The target is a BrnT family toxin from Pseudomonadota.

Target sequence: MEITFDPAKDATNKRKHGCSLADAARFDWDTLIYEVDSRFDYGETRYRGLGYIGDRLHQVGFTFEGEAFRAISLRKANRREVRAYEQGNAST

Starting antibody Fv, numbered sequentially along each chain: VH: EVQLVESGGGLVQPGRSLRLSCAASGFTISSYSMNWVRQAPGKGLEWVSGINKIGGTTSYADSVQGRFTISRDNGKNSLYLQMNSLRAEDTALYFCAKRGGGFVGGRAFDVWGQGTMVTVSS VL: QSELTQPRSVSGSPGQSVTISCTGSSSNTIASNPVHWYQQHPGKAPKLLISGVKHRASGVPDRFSGSKSGNTASLTISGLQAEDEADYYCQSYNRKKKTWVFGTGTDVTVL

Computed backbone of the complex, before any changes:
């Protein structure tokens, strides 16, 4: 599988969240649920998702570039997101 | 119309190989995680194998690990299951299933084929 | 032992409610992951009924409802009808084994 990211976005993500966008390669992809992120017109289809890296649920912003997964943001999920995930509530 | 059609089942002897196919129509197979699920006669559902859209990673149930290989051909819009070293306990109706997209509902298996029967018997 | 255990069968008369439980043998499935429910009539492919614990699939009547508490998920059929006679399976993911798991299945009989 191919994971890509912008080095400038990776630097920003490290500062904000303490993790590298490269860590998206460690997702358990069967645990990932995601939806189209329609909060803005990004000029491309963007997604936001929740999935496990190890024993911690993470939130990821991403897009697809052909078969590649391009990570845009990555952080640990907050308590509200964990509760929603466990109940299958993806909503808004 | 979204459809999955399995083929390639049949009667085979233990130790032999068989390759199942699943043709998808109405959607692009590479855009979704795809799975094989089997059901022995009179028994429940058993997940066999999956291939993820994201990452293209494959996974297998313990009962088939090392003997079965899942793959897909995007040009033919088809999913495959190579089944080697078949055993009597592999006798089942084999379904192809698509995982749904999106966040709502946790990406369940939303489209199923009607199945292809595999019988492993001496 | 089965990772997701369901009662072998439940029955009810038309108009009654029945509830099917689905209990994980560990905390690696139902407690930490979404749960899905499938209906299967004899000789037919399974059909998605409930996804993500409580979200009904398109076309599924509101007499079908799902819930989860701890390591047990439940499917409730209220206002039981003859066409609800079928097998029902829960499904979840085992994060430790990295495998999908179906429940043992429940045969619903309408009396």
């Amino acid at each position: 599988m191919e994971i890509t990211f912008d080095p400038a976005k990776d630097a920003t993500n490290k500062r904000k969240h303490g993790c590298s966008l490269a860590d998206a390669a460690r997702f358990d992809w069967d645990t990932l649920i995601y939806e189209v992120d329609s909060r803005f017109d990004y000029g491309e289809t963007r997604y936001r998702g929740l999935g496990y890296i190890g024993d911690r649920l993470h939130q990821v912003g991403f897009t697809f570039e052909g078969e590649a997964f391009r990570a845009i943001s990555l952080r640990k999920a907050n308590r509200r997101e964990v509760r929603a995930y466990e109940q299958g509530n993806a909503s808004t | 119309e979204v459809q999955l059609v399995e083929s390639g089942g049949g009667l085979v002897q233990p130790g032999r190989s068989l390759r199942l196919s699943c043709a998808a129509s109405g959607f692009t197979i590479s855009s979704y995680s795809m799975n094989w699920v089997r059901q022995a006669p009179g028994k429940g559902l058993e997940w066999v194998s999956g291939i993820n859209k994201i990452g293209g990673t494959t996974s297998y149930a313990d009962s088939v690990q090392g003997r079965f290989t899942i793959s897909r051909d995007n040009g033919k819009n088809s999913l495959y299951l190579q089944m080697n070293s078949l055993r009597a306990e592999d006798t089942a109706l084999y379904f192809c299933a698509k995982r749904g997209g999106g966040f709502v509902g946790g990406r369940a298996f939303d489209v199923w084929g009607q199945g292809t029967m595999v019988t492993v018997s001496s | 032992q089965s990772e997701l255990t369901q009662p072998r069968s439940v029955s009810g008369s038309p108009g009654q409610s029945v509830t099917i439980s689905c209990t994980g043998s560990s905390s690696n499935t139902i407690a930490s992951n979404p749960v899905h429910w499938y209906q299967q009539h004899p000789g037919k492919a399974p059909k998605l009924l409930i996804s993500g614990v409580k979200h009904r699939a398109s076309g599924v009547p509101d007499r079908f409802s799902g819930s989860k508490s701890g390591n047990t998920a439940s499917l409730t059929i209220s206002g039981l009808q003859a066409e609800d006679e079928a097998d029902y399976y829960c499904q979840s993911y085992n994060r430790k084994k990295k495998t999908w798991v179906f429940g043992t299945g429940t045969d619903v009989t309408v009396l």

All structures and binding effects described here were computed rather than measured.

## Heavy-chain I54→L

For heavy-chain I54→L, in CDR-H2, the predicted binding verdict was neutral. The isoleucine sat against a hydrophobic patch formed by target M1, W29, Y34 and F64. Leucine kept those contacts and also reached target L32, which suggested that the patch could accommodate either branched aliphatic shape. The starting design remained the parent.

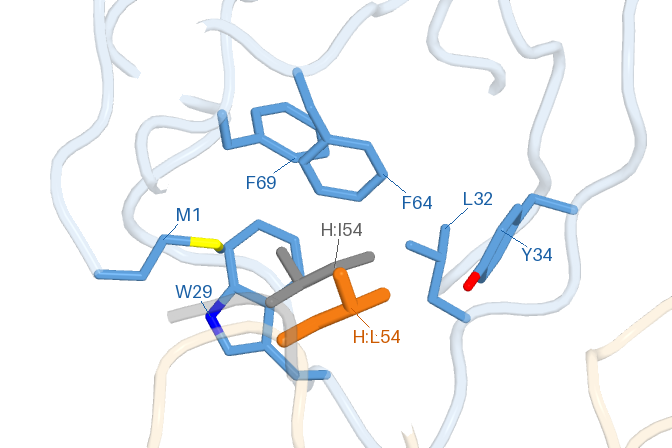
Heavy-chain I54→L, with the old side chain in gray, the new one in orange, and target M1, W29, L32, Y34, F64 and F69 in blue. Here and below, any dashes link polar atoms that lie close in one sampled model; the text follows the consensus of the predictions, so the two can differ.

## Heavy-chain V104→R

Against the target, heavy-chain V104→R made for an essentially unchanged binder in the predictions. This CDR-H3 valine only grazed target E35. Arginine formed a backbone-to-backbone hydrogen bond with target Y34, but no salt bridge to E35, so its charge apparently went unused. Heavy-chain I54 also lost contact with target Y34 while nearby hydrogen bonds formed. The substitution was not kept.

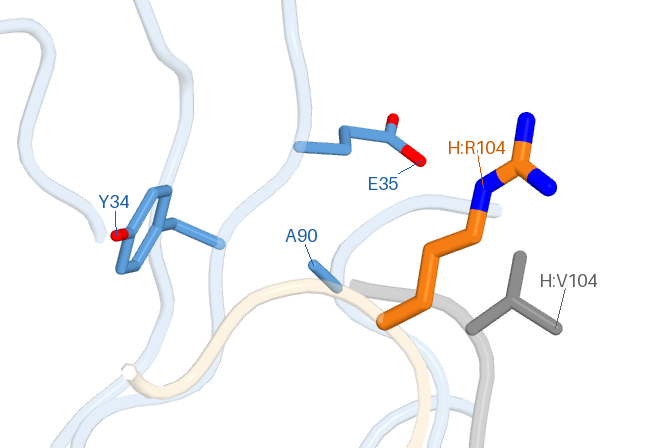
Heavy-chain V104→R, shown with target Y34, E35 and A90.

## Light-chain W100→Y

The short version for light-chain W100→Y, in CDR-L3, was no expected change in binding. Tryptophan lay against target D30 and hydrogen-bonded to it. Tyrosine did both and added a bond to the D30 backbone. Either aromatic ring with a hydrogen-bond donor seemed adequate here, and the parent kept its tryptophan.

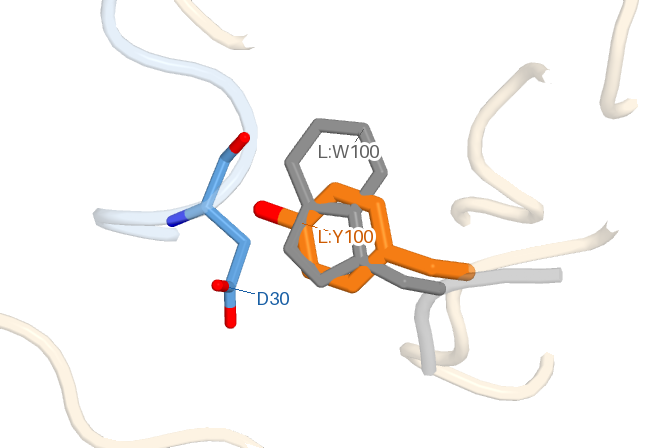
Light-chain W100→Y beside target D30.

## Light-chain N33→K

With light-chain N33→K, predicted binding came out about equal to the parent's. The CDR-L1 asparagine made only glancing contact with target T31, Y85 and E86, and lysine merely brushed E86. No salt bridge formed despite the opposite charges, consistent with a peripheral position that contributed little with either residue. Asparagine stayed.

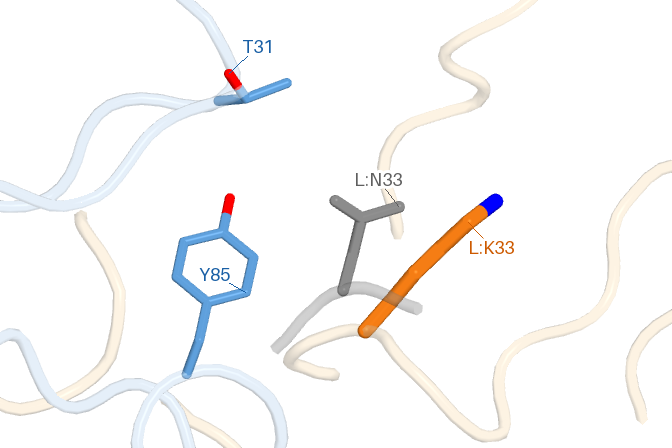
Light-chain N33→K, shown with target T31 and Y85.

## Heavy-chain G55→D

The mutant carrying heavy-chain G55→D was predicted to bind much like the parent. Glycine at this CDR-H2 position had scarcely engaged target M1 and W29, whereas aspartate rested against both and hydrogen-bonded to W29. The cost of placing a charge beside hydrophobic residues may have offset that gain, as may the loss of contact between heavy-chain I54 and target Y34. The parent was unchanged.

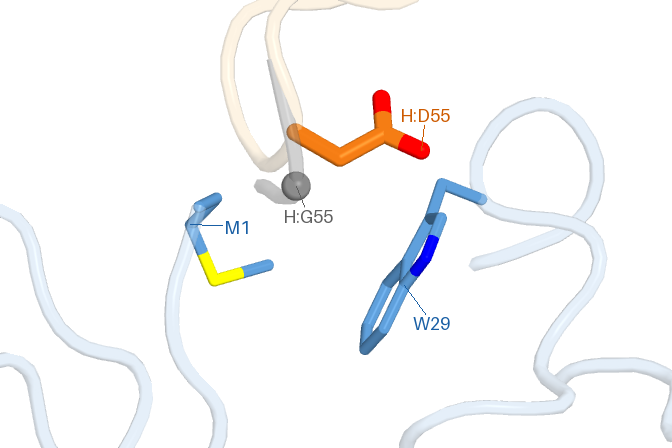
Heavy-chain G55→D beside target M1 and W29.

## Heavy-chain R99→Y

Heavy-chain R99→Y, in CDR-H3, registered as a regression from the parent in predicted binding. Arginine had held target D30 through a salt bridge and a hydrogen bond to its backbone. Tyrosine only skimmed target D30 and L32, and the bond from heavy-chain N52 to D30 disappeared too. A neutral ring apparently could not replace the positive group that helped organize the contacts around this carboxylate. Arginine was retained.

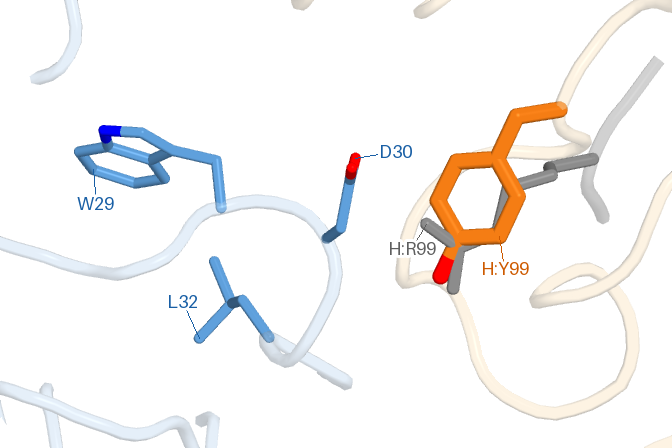
Heavy-chain R99→Y, shown with target W29, D30 and L32.

## Heavy-chain G101→E

For heavy-chain G101→E, in CDR-H3, the computed binding verdict was favorable. Neither glycine nor glutamate made a lasting contact with the target, so direct contacts did not explain the result. Elsewhere, heavy-chain N52 gained a hydrogen bond to the backbone of target W29, and heavy-chain K53 gained one to target Y34. An indirect effect on loop shape was plausible but unproven. This mutant became the parent.

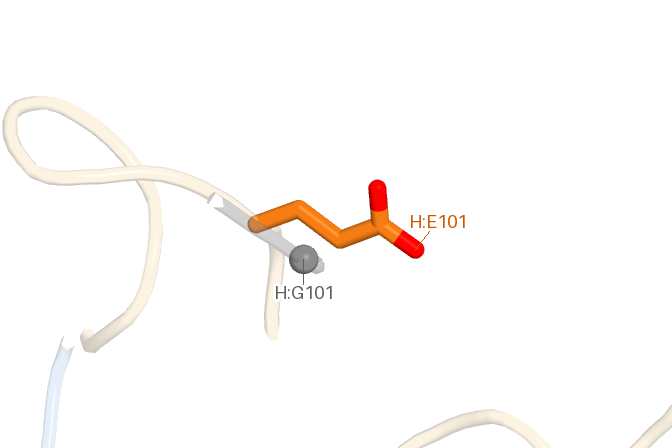
Heavy-chain G101→E, with no target residue near enough to be drawn.

## Light-chain R95→L

Against the target, light-chain R95→L made for a worse predicted binder. The CDR-L3 arginine leaned on target Y52 and formed a salt bridge with target D55. Leucine preserved the Y52 contact but could not pair with the acid, which was the likeliest cause of the decline. Hydrogen bonds from heavy-chain N52 and light-chain H55 to the target backbone were also lost. The substitution was dropped.

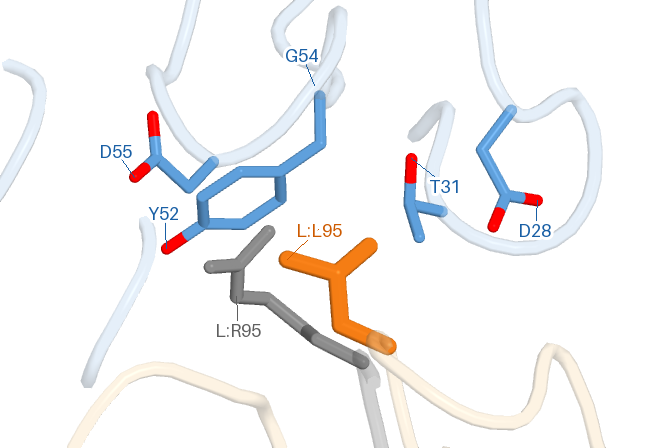
Light-chain R95→L among target D28, T31, Y52, G54 and D55.

## Heavy-chain G55→S

In short, heavy-chain G55→S was expected to improve binding. Where the parent's glycine only brushed target M1, serine settled against both M1 and W29, with no contact changes elsewhere. Aspartate had reached the same residues without benefit, so an uncharged side chain may have suited this hydrophobic edge better, although the two were tested in different parents. Serine was carried forward alongside heavy-chain E101.

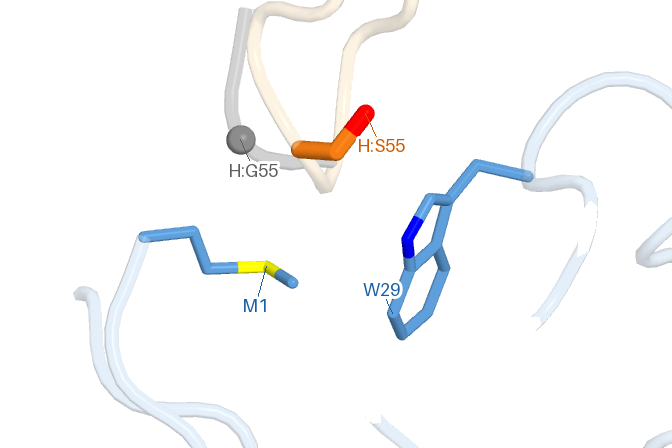
Heavy-chain G55→S beside target M1 and W29.

## Heavy-chain R107→Q

With heavy-chain R107→Q, modelled binding came out stronger than the parent's. In the parent, this CDR-H3 arginine lay against target I33 and Y85 and hydrogen-bonded to Y85. Glutamine kept the I33 contact and the Y85 bond while adding a bond to the backbone of target T31. The shorter, neutral amide seemed to fit this partly hydrophobic site better, even though light-chain H55 lost a bond to target N89. The mutant became the new parent.

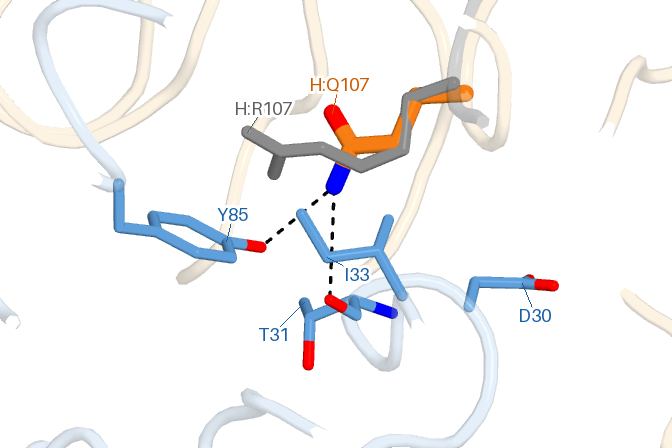
Heavy-chain R107→Q, shown with target D30, T31, I33 and Y85.

## Light-chain Y93→L

The light-chain Y93→L mutant was predicted to bind the target more loosely. This CDR-L3 tyrosine spanned target D28, D30 and T31 and hydrogen-bonded to D28. Leucine still met D30 and T31 but lost D28, and the backbone of heavy-chain F103 lost its bond to target E35. The acidic surface probably favored tyrosine's reach and hydroxyl over a purely aliphatic group. Tyrosine stayed.

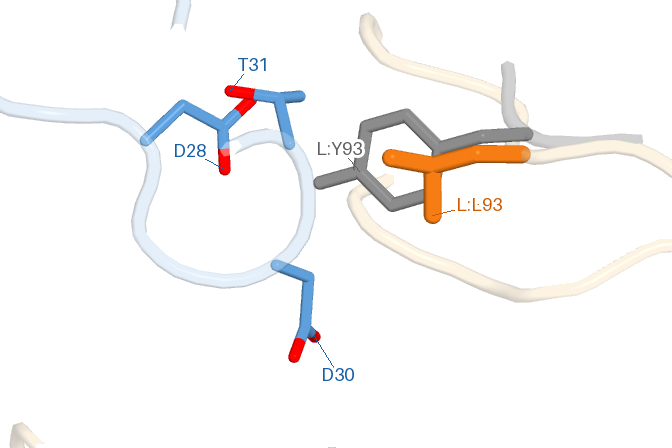
Light-chain Y93→L beside target D28, D30 and T31.

## Heavy-chain S55→M

Heavy-chain S55→M amounted to no real change from the parent in computed binding. Serine in this parent contacted target W29, while methionine extended to target M1 and I3 as well. Heavy-chain Q107, however, lost its bond to the backbone of target T31. The series at this position suggested that an uncharged side chain reaching W29 was enough, with no net return on extra bulk. Serine was kept.

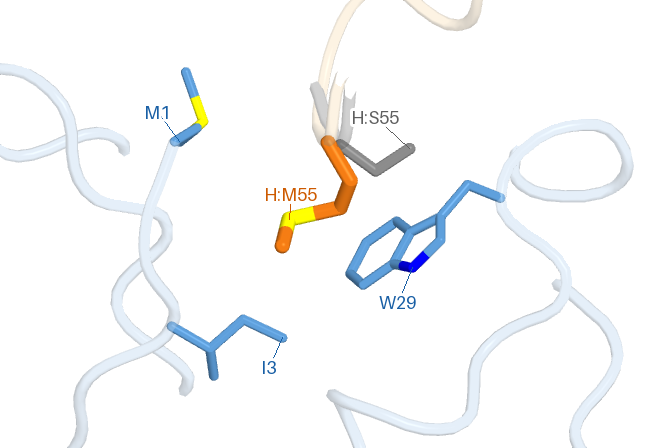
Heavy-chain S55→M, shown with target M1, I3 and W29.

## Light-chain P34→N

For light-chain P34→N, in CDR-L1, the predicted binding verdict was unfavorable. Proline had rested against target Y85. Asparagine exchanged that contact for hydrogen bonds to the backbone of target Y85 and G88. Such bonds must compete with water, and here they may not have repaid the loss of proline's nonpolar surface and its restraint on the loop. The parent kept proline.

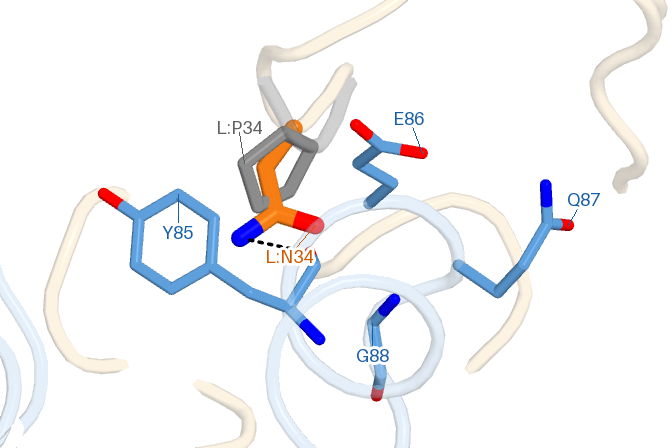
Light-chain P34→N alongside target Y85, E86, Q87 and G88.

## Heavy-chain G102→N

Against the target, heavy-chain G102→N made for a poorer binder in the predictions. The CDR-H3 glycine lightly touched target I33, Y34 and E35, whereas asparagine held no consistent contact. Neighboring heavy-chain F103 lost its backbone bond to target E35 and its contact with target S91, and heavy-chain Q107 lost its bond to target T31. Glycine's small size or backbone freedom may have allowed the loop to seat closely. The substitution was not kept.

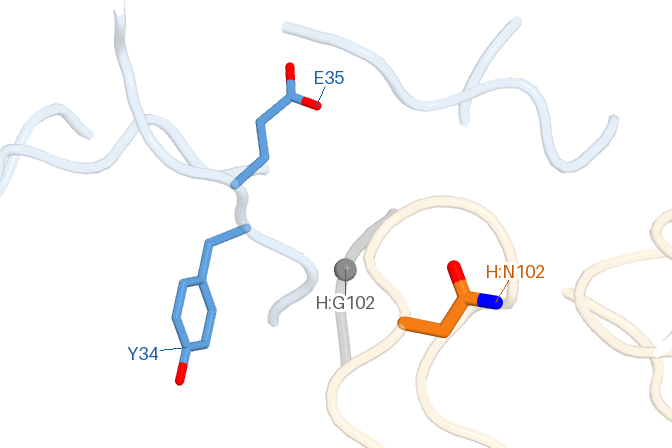
Heavy-chain G102→N, shown with target Y34 and E35.

## Heavy-chain K53→G

The short version for heavy-chain K53→G, in CDR-H2, was that predicted binding stayed about the same. Lysine had hydrogen-bonded to target Y34, and glycine made no persistent contact. That bond therefore appeared dispensable, which also made it a weak explanation for the earlier gain from heavy-chain G101→E. The parent was left as it was.

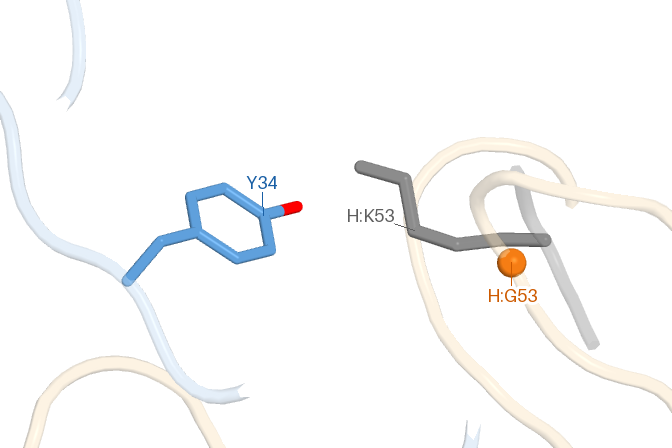
Heavy-chain K53→G, shown with target Y34.

## The best design and the target's preferences

The best design carried heavy-chain G55→S, G101→E and R107→Q, with the light chain unchanged. It ranked far above the starting design in predicted binding, and its interface was modelled with confidence.

Final sequence: VH: EVQLVESGGGLVQPGRSLRLSCAASGFTISSYSMNWVRQAPGKGLEWVSGINKISGTTSYADSVQGRFTISRDNGKNSLYLQMNSLRAEDTALYFCAKRGEGFVGGQAFDVWGQGTMVTVSS VL: QSELTQPRSVSGSPGQSVTISCTGSSSNTIASNPVHWYQQHPGKAPKLLISGVKHRASGVPDRFSGSKSGNTASLTISGLQAEDEADYYCQSYNRKKKTWVFGTGTDVTVL

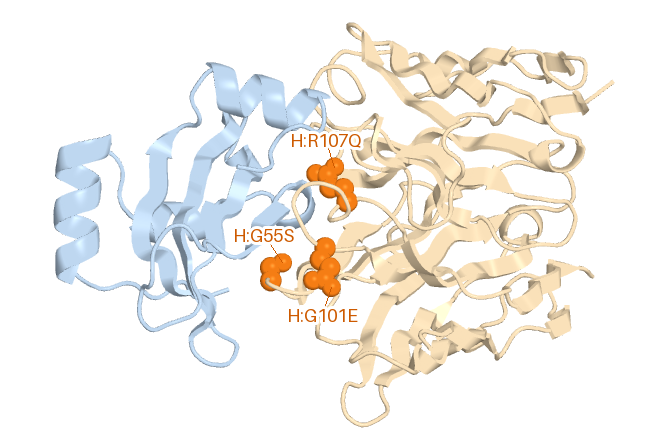
The whole final complex, with the target in pale blue, the binder in pale orange, and the side chains from heavy-chain G55→S, G101→E and R107→Q as orange spheres.

The predictions favored positive charges and hydrogen-bond donors placed directly on the target's acids. Heavy-chain R99 paired with target D30, supported by heavy-chain N52, while light-chain R95 paired with target D55 and light-chain Y93 bonded to target D28. Either tryptophan or tyrosine served beside D30 at light-chain position 100.

On the hydrophobic patch around target W29, they favored isoleucine or leucine at heavy-chain position 54 and an uncharged side chain at 55, where serine sufficed. Target Y85 was best served by light-chain P34 and the neutral amide of heavy-chain Q107. Heavy-chain F103 covered the target strand from I33 to E35, although no substitution tested it. Next to it, the predictions preferred glycine at 102 and, for reasons the contacts left unclear, glutamate at 101.

The predictions argued against removing either salt bridge, giving up the bond to target D28, or replacing light-chain P34 or heavy-chain G102 with asparagine. Positive charge added at the periphery, at heavy-chain 104 or light-chain 33, brought no predicted benefit, and neither did extra bulk at heavy-chain 55.